Target: DUF192 domain-containing protein, from Methylophilus: MKVMILHSQRTIVSTLNVAEGYFSRLRGLMFRKALNSGEGLLIKPCKQIHTHFMRFPIDAIFMDHKNVVIHIEHGLRPWKITPFYKQALSVLEVNQGCAVDINLGDTLEIVK
Starting nanobody: EVQLVESGGGLVQAGGSLRLSCVASGIDFSTADLAWYRQPPGNERDWVATIIPWVSGYADSVKGRFTVSRDNAKNTLYLQMNSLEPEDTATYYCWDLKRFIWGQGTLVTVSS

Folding the sequences together gives this model.
């Protein structure tokens, strides 16, 4: 699965993993050494994340139920807690810098 | 309902020690993921220490002085604070990583 910016058709994730189970959502990217190039993790449902026991910074993209971007944490470092985003349904976690061309209000598309 | 209640704060002279307690209810404490945060007067909450069943982590500013531990029989998280400095003055909060639940806090004041 891939993630694309709808209006530009730019691919931002070429290898998407989805965490929907209770334990997979809790674990997230904890203890991993890195995300591979083009890799992303979608956590769903999710309105808030933390980065405890993470080993690298990320960009965290918060989206509503229509996959519209409502907030981006750029370069979120380990050992942090984000604000709670009431309108968020999911969070896309990518390598730091991968969200640089994404704007609030953009729609992200998940495609095969 | 999950509740976290901190206690053990107070006034202490620099170089002194305190032990904070956080009593948890409504969770399976033996598998809990818990953290200590602190909020200095007029500042944001800062991470202090985190414990999960098989590992703990510490902020650089407290490493070697503070120790996080748990007593599963008492459903209690501890923070042993040694060699206290005036910069350790803050309200200390217990936090549940899985549920994003805060306690009400306990005030620690370190005088010179």
């Amino acid at each position: 699965m891939k993630v694309m910016i709808l209006h530009s058709q730019r691919t931002i994730v070429s290898t998407l993993n989805v965490a929907e189970g209770y334990f997979s959502r809790l674990r997230g990217l904890m203890f991993r050494k890195a995300l591979n190039s083009g890799e992303g993790l979608l956590i769903k449902p999710c309105k808030q994340i933390h980065t405890h026991f993470m080993r690298f910074p990320i960009d965290a993209i918060f989206m509503d139920h229509k996959n519209v971007v409502i907030h981006i944490e750029h370069g979120l470092r380990p050992w942090k807690i984000t604000p709670f985003y009431k309108q968020a349904l999911s969070v896309l976690e990518v390598n730091q810098g991968c969200a640089v061309d994404i704007n609030l209000g953009d729609t992200l598309e998940i495609v095969k | 309902e999950v509740q976290l209640v901190e206690s053990g704060g107070g006034l202490v002279q620099a170089g002194g020690s305190l032990r904070l307690s956080c009593v948890a209810s409504g969770i399976d404490f033996s598998t809990a993921d818990l953290a200590w945060y602190r909020q200095p007067p007029g500042n944001e909450r800062d991470w202090v220490a985190t414990i999960i069943p098989w590992v703990s982590g510490y902020a650089d500013s407290v490493k070697g002085r503070f120790t996080v531990s748990r007593d599963n029989a008492k459903n209690t998280l501890y923070l042993q604070m040694n060699s206290l400095e005036p910069e350790d003055t803050a309200t200390y909060y217990c936090w549940d990583l899985k549920r994003f639940i805060w306690g009400q806090g306990t005030l620690v004041t370190v005088s010179s």

Everything below, structures and outcomes alike, is computed by a structure prediction model; none of it has been tested at the bench.

### Mutant 1: G57V

Gly57 sits in CDR2 of the nanobody. In the starting design, which is the first parent, it has no side chain to offer and only grazes the target's Phe53 and Trp79, two loop residues. The replacement puts a branched, greasy side chain there.

Per the model, binding after G57V, relative to the parent, moves neither up nor down, so the parent keeps Gly57. Val57 does pack against Phe53 and Trp79, but Ile52, also in CDR2, loses its contact with the target's Phe31. A plausible reading is that the gain at one spot is offset by the loss at the other.

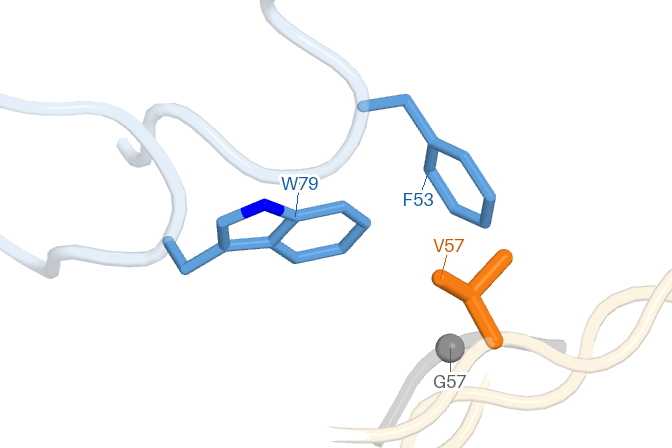
Close-up of G57V, with the old side chain in gray, the new one in orange and the target's Phe53 and Trp79 in blue. Dashes in these pictures mark polar contacts in a single prediction; a bond that most other predictions lack is treated as absent in the text.

### Mutant 2: I52T

Ile52 is a CDR2 residue whose side chain packs between two aromatic residues of the target, Phe31 and Phe53. Threonine is also branched, but it is smaller and carries a hydroxyl.

I52T is worth a look, because it is predicted to impair binding to the target, and by a large margin. The parent stays as it was. The model no longer settles on a reliable docked arrangement, so there are no new contacts to read. Probably the shorter, more polar side chain gives up too much greasy surface against the two phenylalanines.

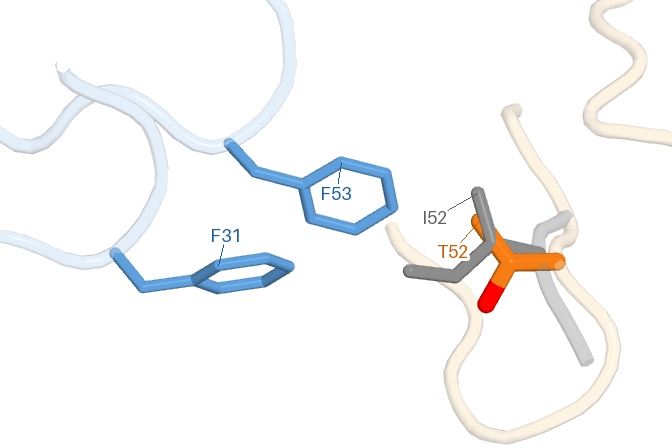
Close-up of I52T beside the target's Phe31 and Phe53.

### Mutant 3: F100Y

Phe100, in CDR3, lies against a stretch of target loop: Gln48, Ile49 and His50, with Ile81 close by. All of these contacts are packing. The replacement keeps the aromatic ring and adds a hydroxyl.

If F100Y is made, the binder is predicted to bind the target better. This mutant becomes the parent, and Tyr100 is carried forward. The new side chain keeps every packing contact of the old one and also hydrogen-bonds to the backbone of the target's Gln48 and His50. Those added polar contacts, gained at no cost in packing, are the likely source of the improvement.

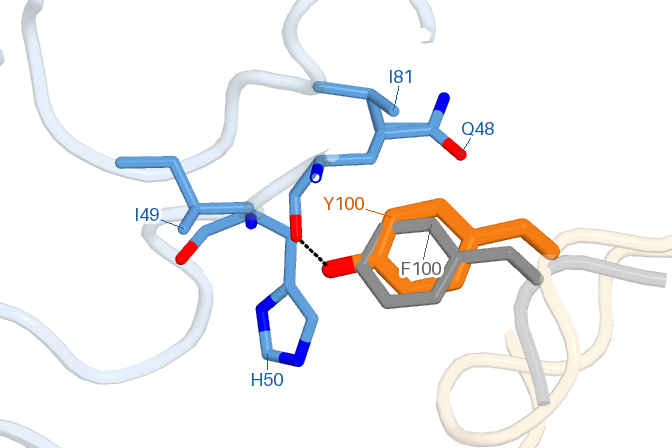
Close-up of F100Y against the target's Gln48, Ile49, His50 and Ile81.

### Mutant 4: A35T

Ala35 belongs to CDR1 and makes only slight contact with the target's His52. Threonine is bulkier and more polar.

Carrying A35T, the binder is predicted to bind far worse than the parent, which therefore keeps Ala35. The model finds no dependable placement for this mutant on the target. Since alanine contributes so little contact itself, the trouble is more likely what threonine adds, in bulk or polarity, than what alanine took away.

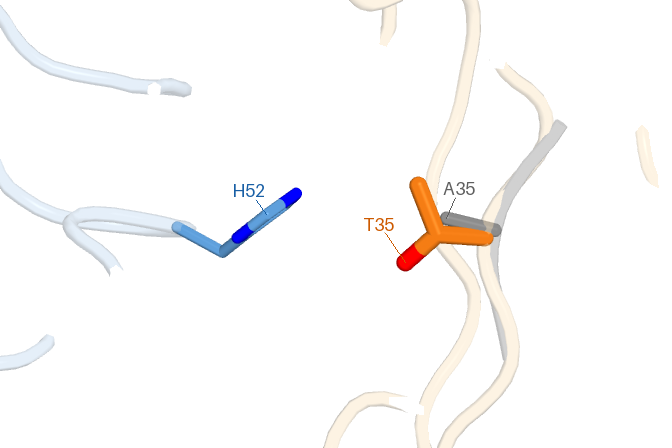
Close-up of A35T near the target's His52.

### Mutant 5: Y100N

This replacement returns to position 100 in CDR3, where the parent's Tyr100 hydrogen-bonds to the backbone of Gln48 and His50 and packs on Gln48, Ile49, His50 and Ile81. Asparagine can still form hydrogen bonds, but it is much smaller and has no ring.

The likely effect of Y100N is that predicted binding gets much weaker, and Tyr100 stays. The docked arrangement is lost as far as the model can tell. Polarity alone does not seem to be enough here; the missing aromatic bulk is the probable cause.

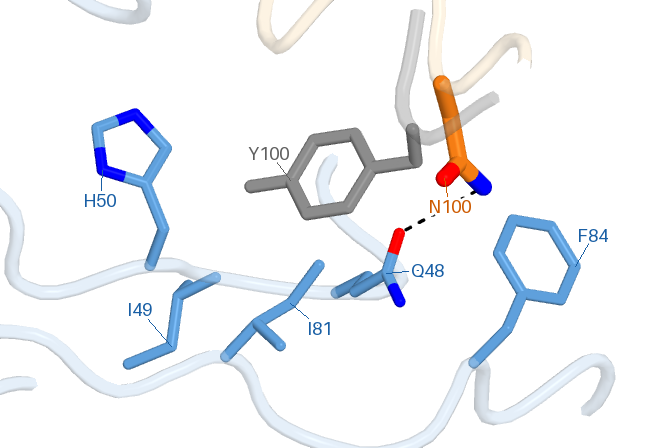
Close-up of Y100N, with the target's Gln48, Ile49, His50, Ile81 and Phe84.

### Mutant 6: Y100P

The same tyrosine, with the same hydrogen bonds and packing, is now exchanged for proline. Proline is compact, has no hydroxyl and restricts the backbone of the loop that carries it.

Per the model, binding after Y100P, relative to the parent, moves sharply downward. The parent is unchanged. Again no trustworthy pose emerges, so the contacts cannot show what goes wrong. Loss of the aromatic side chain is a reasonable suspect, and a stiffer CDR3 may add to it.

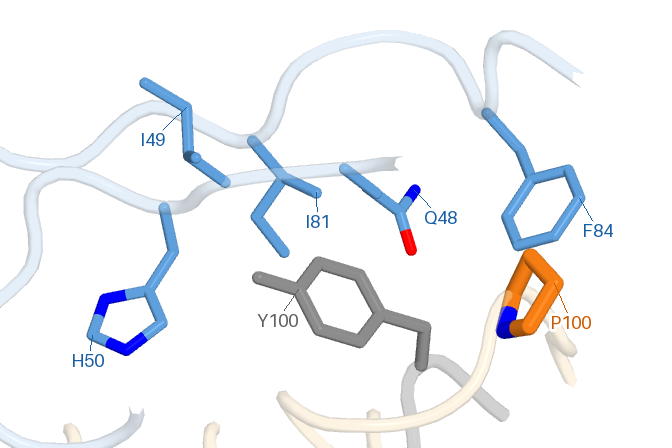
Close-up of Y100P, with the target's Gln48, Ile49, His50, Ile81 and Phe84.

### Mutant 7: Y100L

Leucine at position 100 would keep a greasy side chain facing Gln48, Ile49, His50 and Ile81 of the target, but without the ring or the hydroxyl of Tyr100.

Y100L is worth a look, because it is predicted to impair binding to the target severely. Tyr100 is retained. The model cannot place the mutant with any confidence. Greasiness without a ring appears insufficient at this spot, which fits the earlier phenylalanine having been tolerated there.

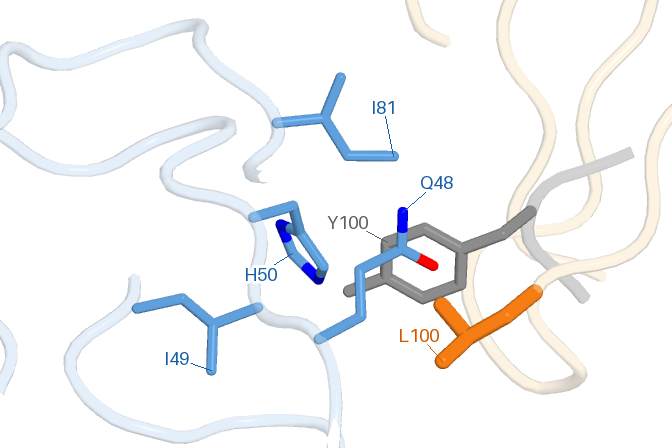
Close-up of Y100L against the target's Gln48, Ile49, His50 and Ile81.

### Mutant 8: W95D

Trp95 is a CDR3 residue with a broad aromatic face that packs on the target's His50, His52 and Ile81. Aspartate is small and negatively charged.

If W95D is made, the binder is predicted to bind the target much worse, and the parent keeps Trp95. No convincing complex is modelled. The likely reason is the loss of a large packing surface; any attraction between the new charge and the nearby histidines evidently does not make up for it in the prediction.

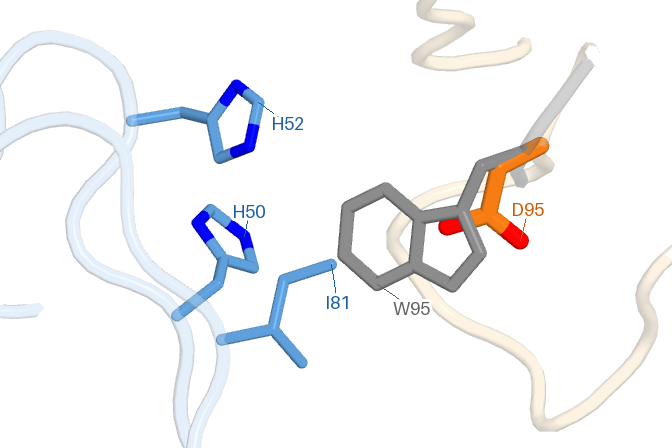
W95D laid onto the earlier design's pose, near the target's His50, His52 and Ile81.

### Mutant 9: V55F

Val55, in CDR2, packs on the target's Phe31 and Phe53. Phenylalanine is also hydrophobic, but considerably larger, and could in principle stack against those rings.

Carrying V55F, the binder is predicted to bind far worse than the parent, so Val55 remains. The mutant has no pose that the model trusts. Both side chains are greasy, so size is the likelier problem: the space beside the two phenylalanines may not admit another ring.

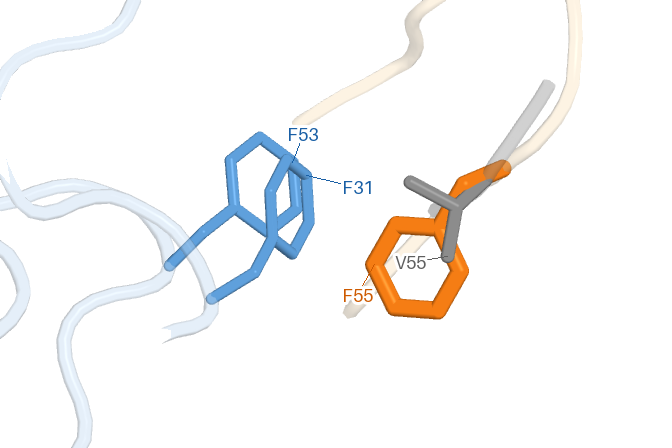
Close-up of V55F beside the target's Phe31 and Phe53.

### Mutant 10: T50Q

Thr50 is a compact CDR2 residue that hydrogen-bonds to the target's His52 and packs on both His52 and Phe53. Glutamine remains polar but is longer.

The likely effect of T50Q is that predicted binding gets much weaker. The parent carries on with Thr50. The interface is no longer resolved with confidence, so the fate of the hydrogen bond is unknown. The extra length is a probable cause, since the ability to hydrogen-bond is not itself lost.

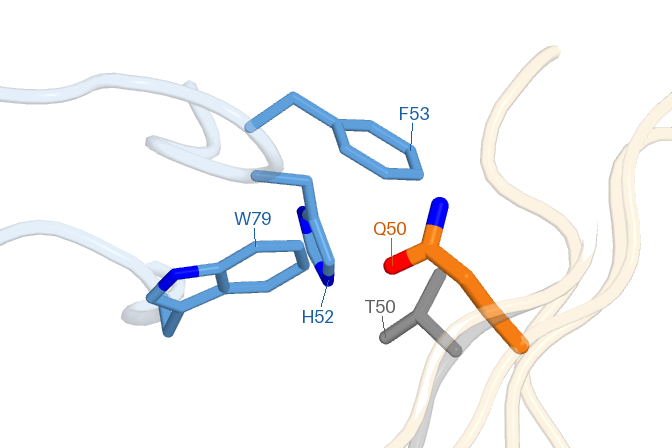
Close-up of T50Q, with the target's His52, Phe53 and Trp79.

### Mutant 11: G57A

Here position 57 in CDR2 comes up again. The parent still has Gly57, with its faint contact to the target's Phe53 and Trp79. Alanine adds just a methyl group.

Per the model, binding after G57A, relative to the parent, moves upward. Ala57 is carried forward in the new parent, alongside Tyr100. The methyl group packs on Trp79. A small greasy contact on the tryptophan probably helps, and unlike the bulkier valine, alanine comes with no recorded loss elsewhere in the interface.

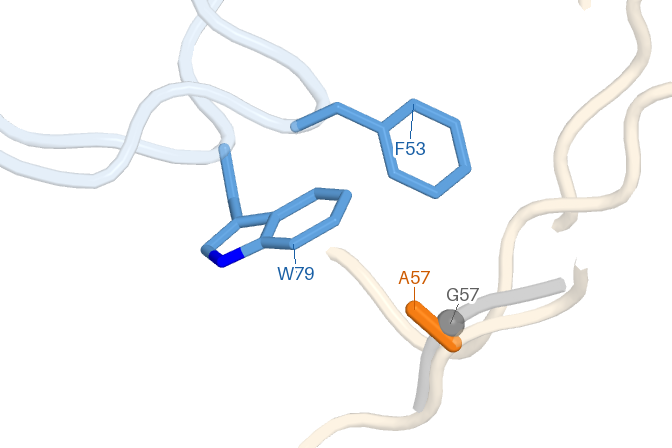
Close-up of G57A near the target's Phe53 and Trp79.

### Mutant 12: Y100W

Tyr100 in CDR3 is now replaced by tryptophan, the largest aromatic residue. At stake are the hydrogen bonds to the backbone of Gln48 and His50 and the packing on Gln48, Ile49, His50 and Ile81.

Y100W is worth a look, because it is predicted to impair binding to the target by a wide margin, and Tyr100 stays in the parent. This time the contacts can be read. Trp100 still packs on all four target residues, but both hydrogen bonds are gone, and the neighboring Leu97 loses its contact with His50. Phenylalanine lacked those hydrogen bonds too, so their absence may not be the whole story; the larger ring system probably also disturbs its surroundings.

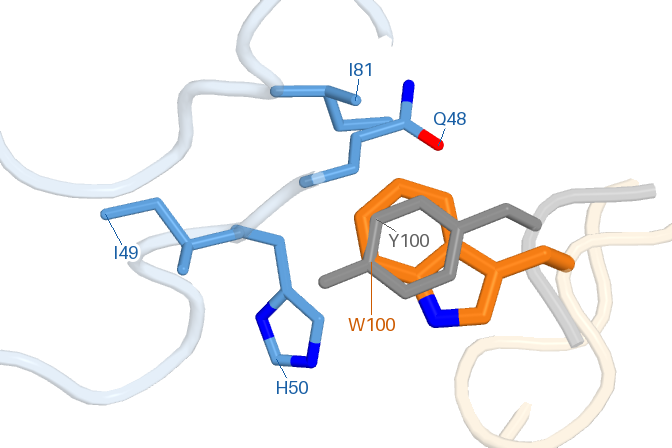
Close-up of Y100W against the target's Gln48, Ile49, His50 and Ile81.

### Mutant 13: L97F

Leu97, another CDR3 residue, packs on the target's His50 and His52. Phenylalanine would keep the position hydrophobic while adding a bulky, flat ring.

If L97F is made, the binder is predicted to bind the target much worse, and Leu97 is kept. The model offers no reliable pose. As greasiness is preserved, the size or shape of the ring is the more likely difficulty.

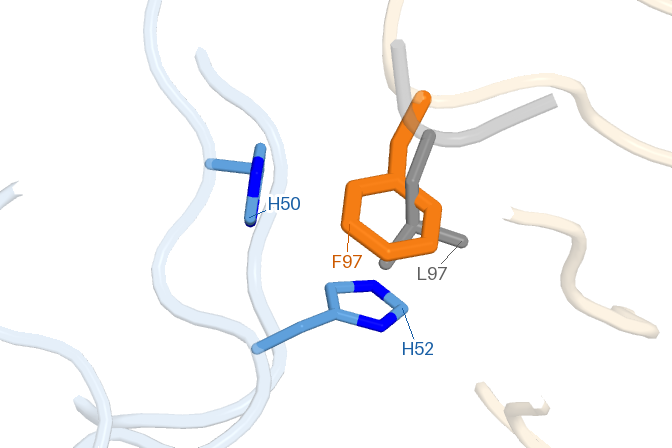
Close-up of L97F beside the target's His50 and His52.

### Mutant 14: D33E

Asp33 is in CDR1 and makes no lasting contact with the target in the parent. Glutamate carries the same negative charge on a side chain one carbon longer.

Carrying D33E, the binder is predicted to bind better than the parent, and Glu33 is carried forward. The new side chain forms a salt bridge with Arg27, on a helix of the target. Ala57 in CDR2 also now packs on Phe53 as well as Trp79. The extra reach, which lets an existing charge meet its opposite, is the likely benefit.

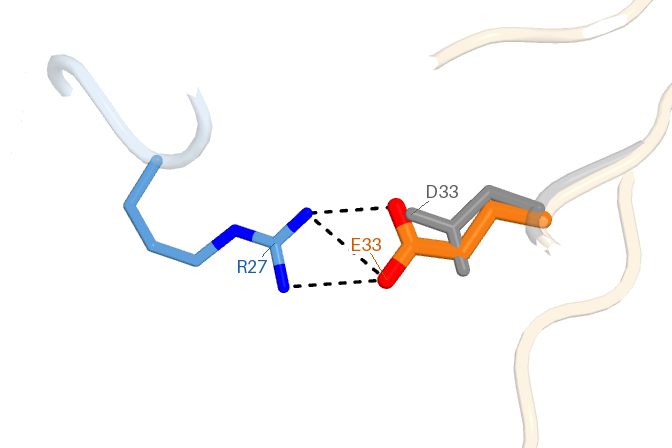
Close-up of D33E near the target's Arg27.

### Mutant 15: A35E

Ala35 in CDR1, with its slight touch on the target's His52, is replaced once more, now by a long, negatively charged glutamate.

The likely effect of A35E is that predicted binding gets much weaker, so the parent holds on to Ala35. No dependable arrangement on the target is found. As with threonine, added size and polarity seem poorly accommodated here, though the two cannot be separated.

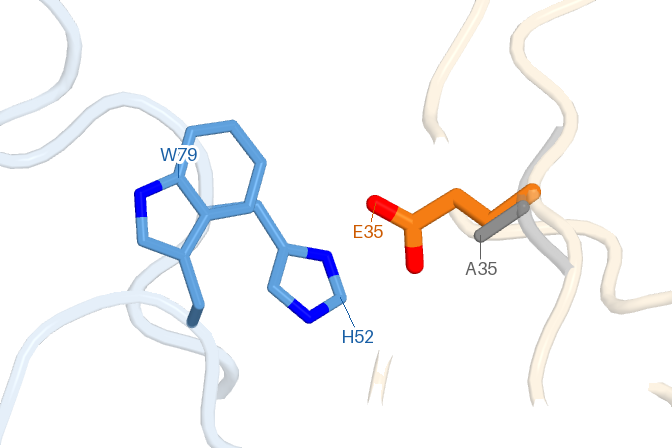
Close-up of A35E, with the target's His52 and Trp79.

### Mutant 16: L97Q

Leu97 still packs on the target's His50 and His52. Glutamine is of similar length, but swaps a greasy end for a polar one.

Per the model, binding after L97Q, relative to the parent, moves steeply downward, and Leu97 stays. The mutant yields no confident complex. Loss of hydrophobic character is the likely reason.

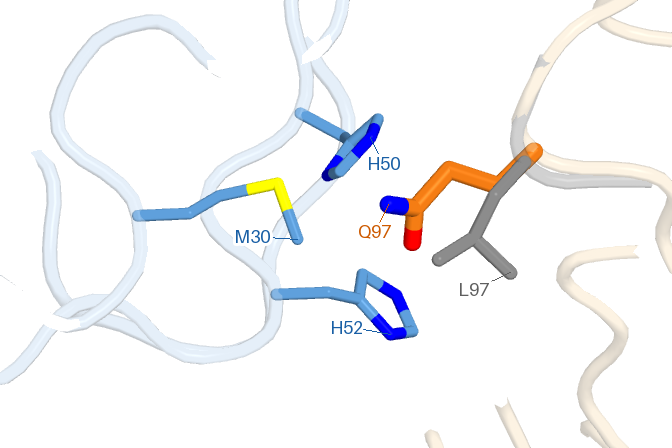
L97Q laid onto the earlier design's pose, near the target's Met30, His50 and His52.

### The final design

The best design is the mutant that introduced D33E, carrying F100Y, G57A and D33E together. It is predicted to bind far better than the starting nanobody.

Final nanobody: EVQLVESGGGLVQAGGSLRLSCVASGIDFSTAELAWYRQPPGNERDWVATIIPWVSAYADSVKGRFTVSRDNAKNTLYLQMNSLEPEDTATYYCWDLKRYIWGQGTLVTVSS

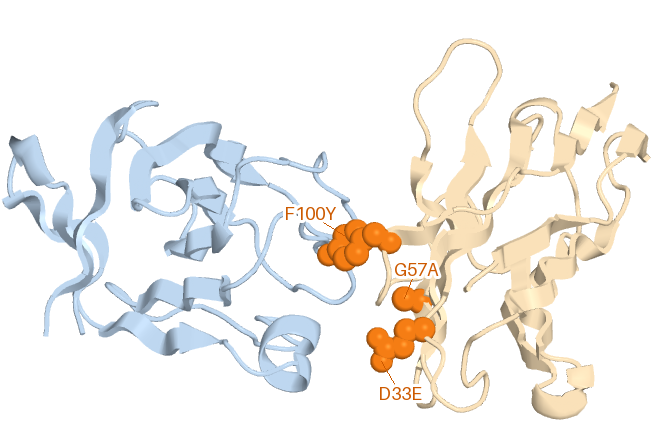
The whole final complex, with the target in pale blue, the binder in pale orange and the side chains that differ from the start as orange spheres.

### What this target wants from a binder

The predictions favor a largely greasy and aromatic surface, laid over the target's loops around Phe31, His50 to Phe53 and Trp79 to Ile81, with a few well-placed polar contacts.

Position 100 carries the clearest lesson. It favors an aromatic ring of moderate size, and tyrosine best of all, since its hydroxyl reaches the target's backbone. Asparagine, proline, leucine and tryptophan all fare far worse. At 95, a broad aromatic suits the two histidines and Ile81, and a small acid does not. Position 97 favors leucine over both a larger ring and a polar chain.

In CDR2, Ile52 and Val55 supply hydrophobic packing on the target's phenylalanines; avoid a smaller polar residue at the first and a bulky ring at the second. Position 50 favors compact threonine, which hydrogen-bonds to His52, over longer glutamine. Position 57 favors a small methyl group, with valine no better than glycine.

In CDR1, a negative charge at 33 is predicted to pay off when it is long enough to reach Arg27. Position 35 is best left as alanine, since both larger, more polar residues tried there are predicted to cost a great deal.

Tyr37, Trp47, Trp54, Lys98 and Trp102 also touch the target in the final model, but none was varied, so their importance remains open. Many of the poor mutants gave no readable pose, so the reasons offered for them are inferences from chemistry, not from observed contacts.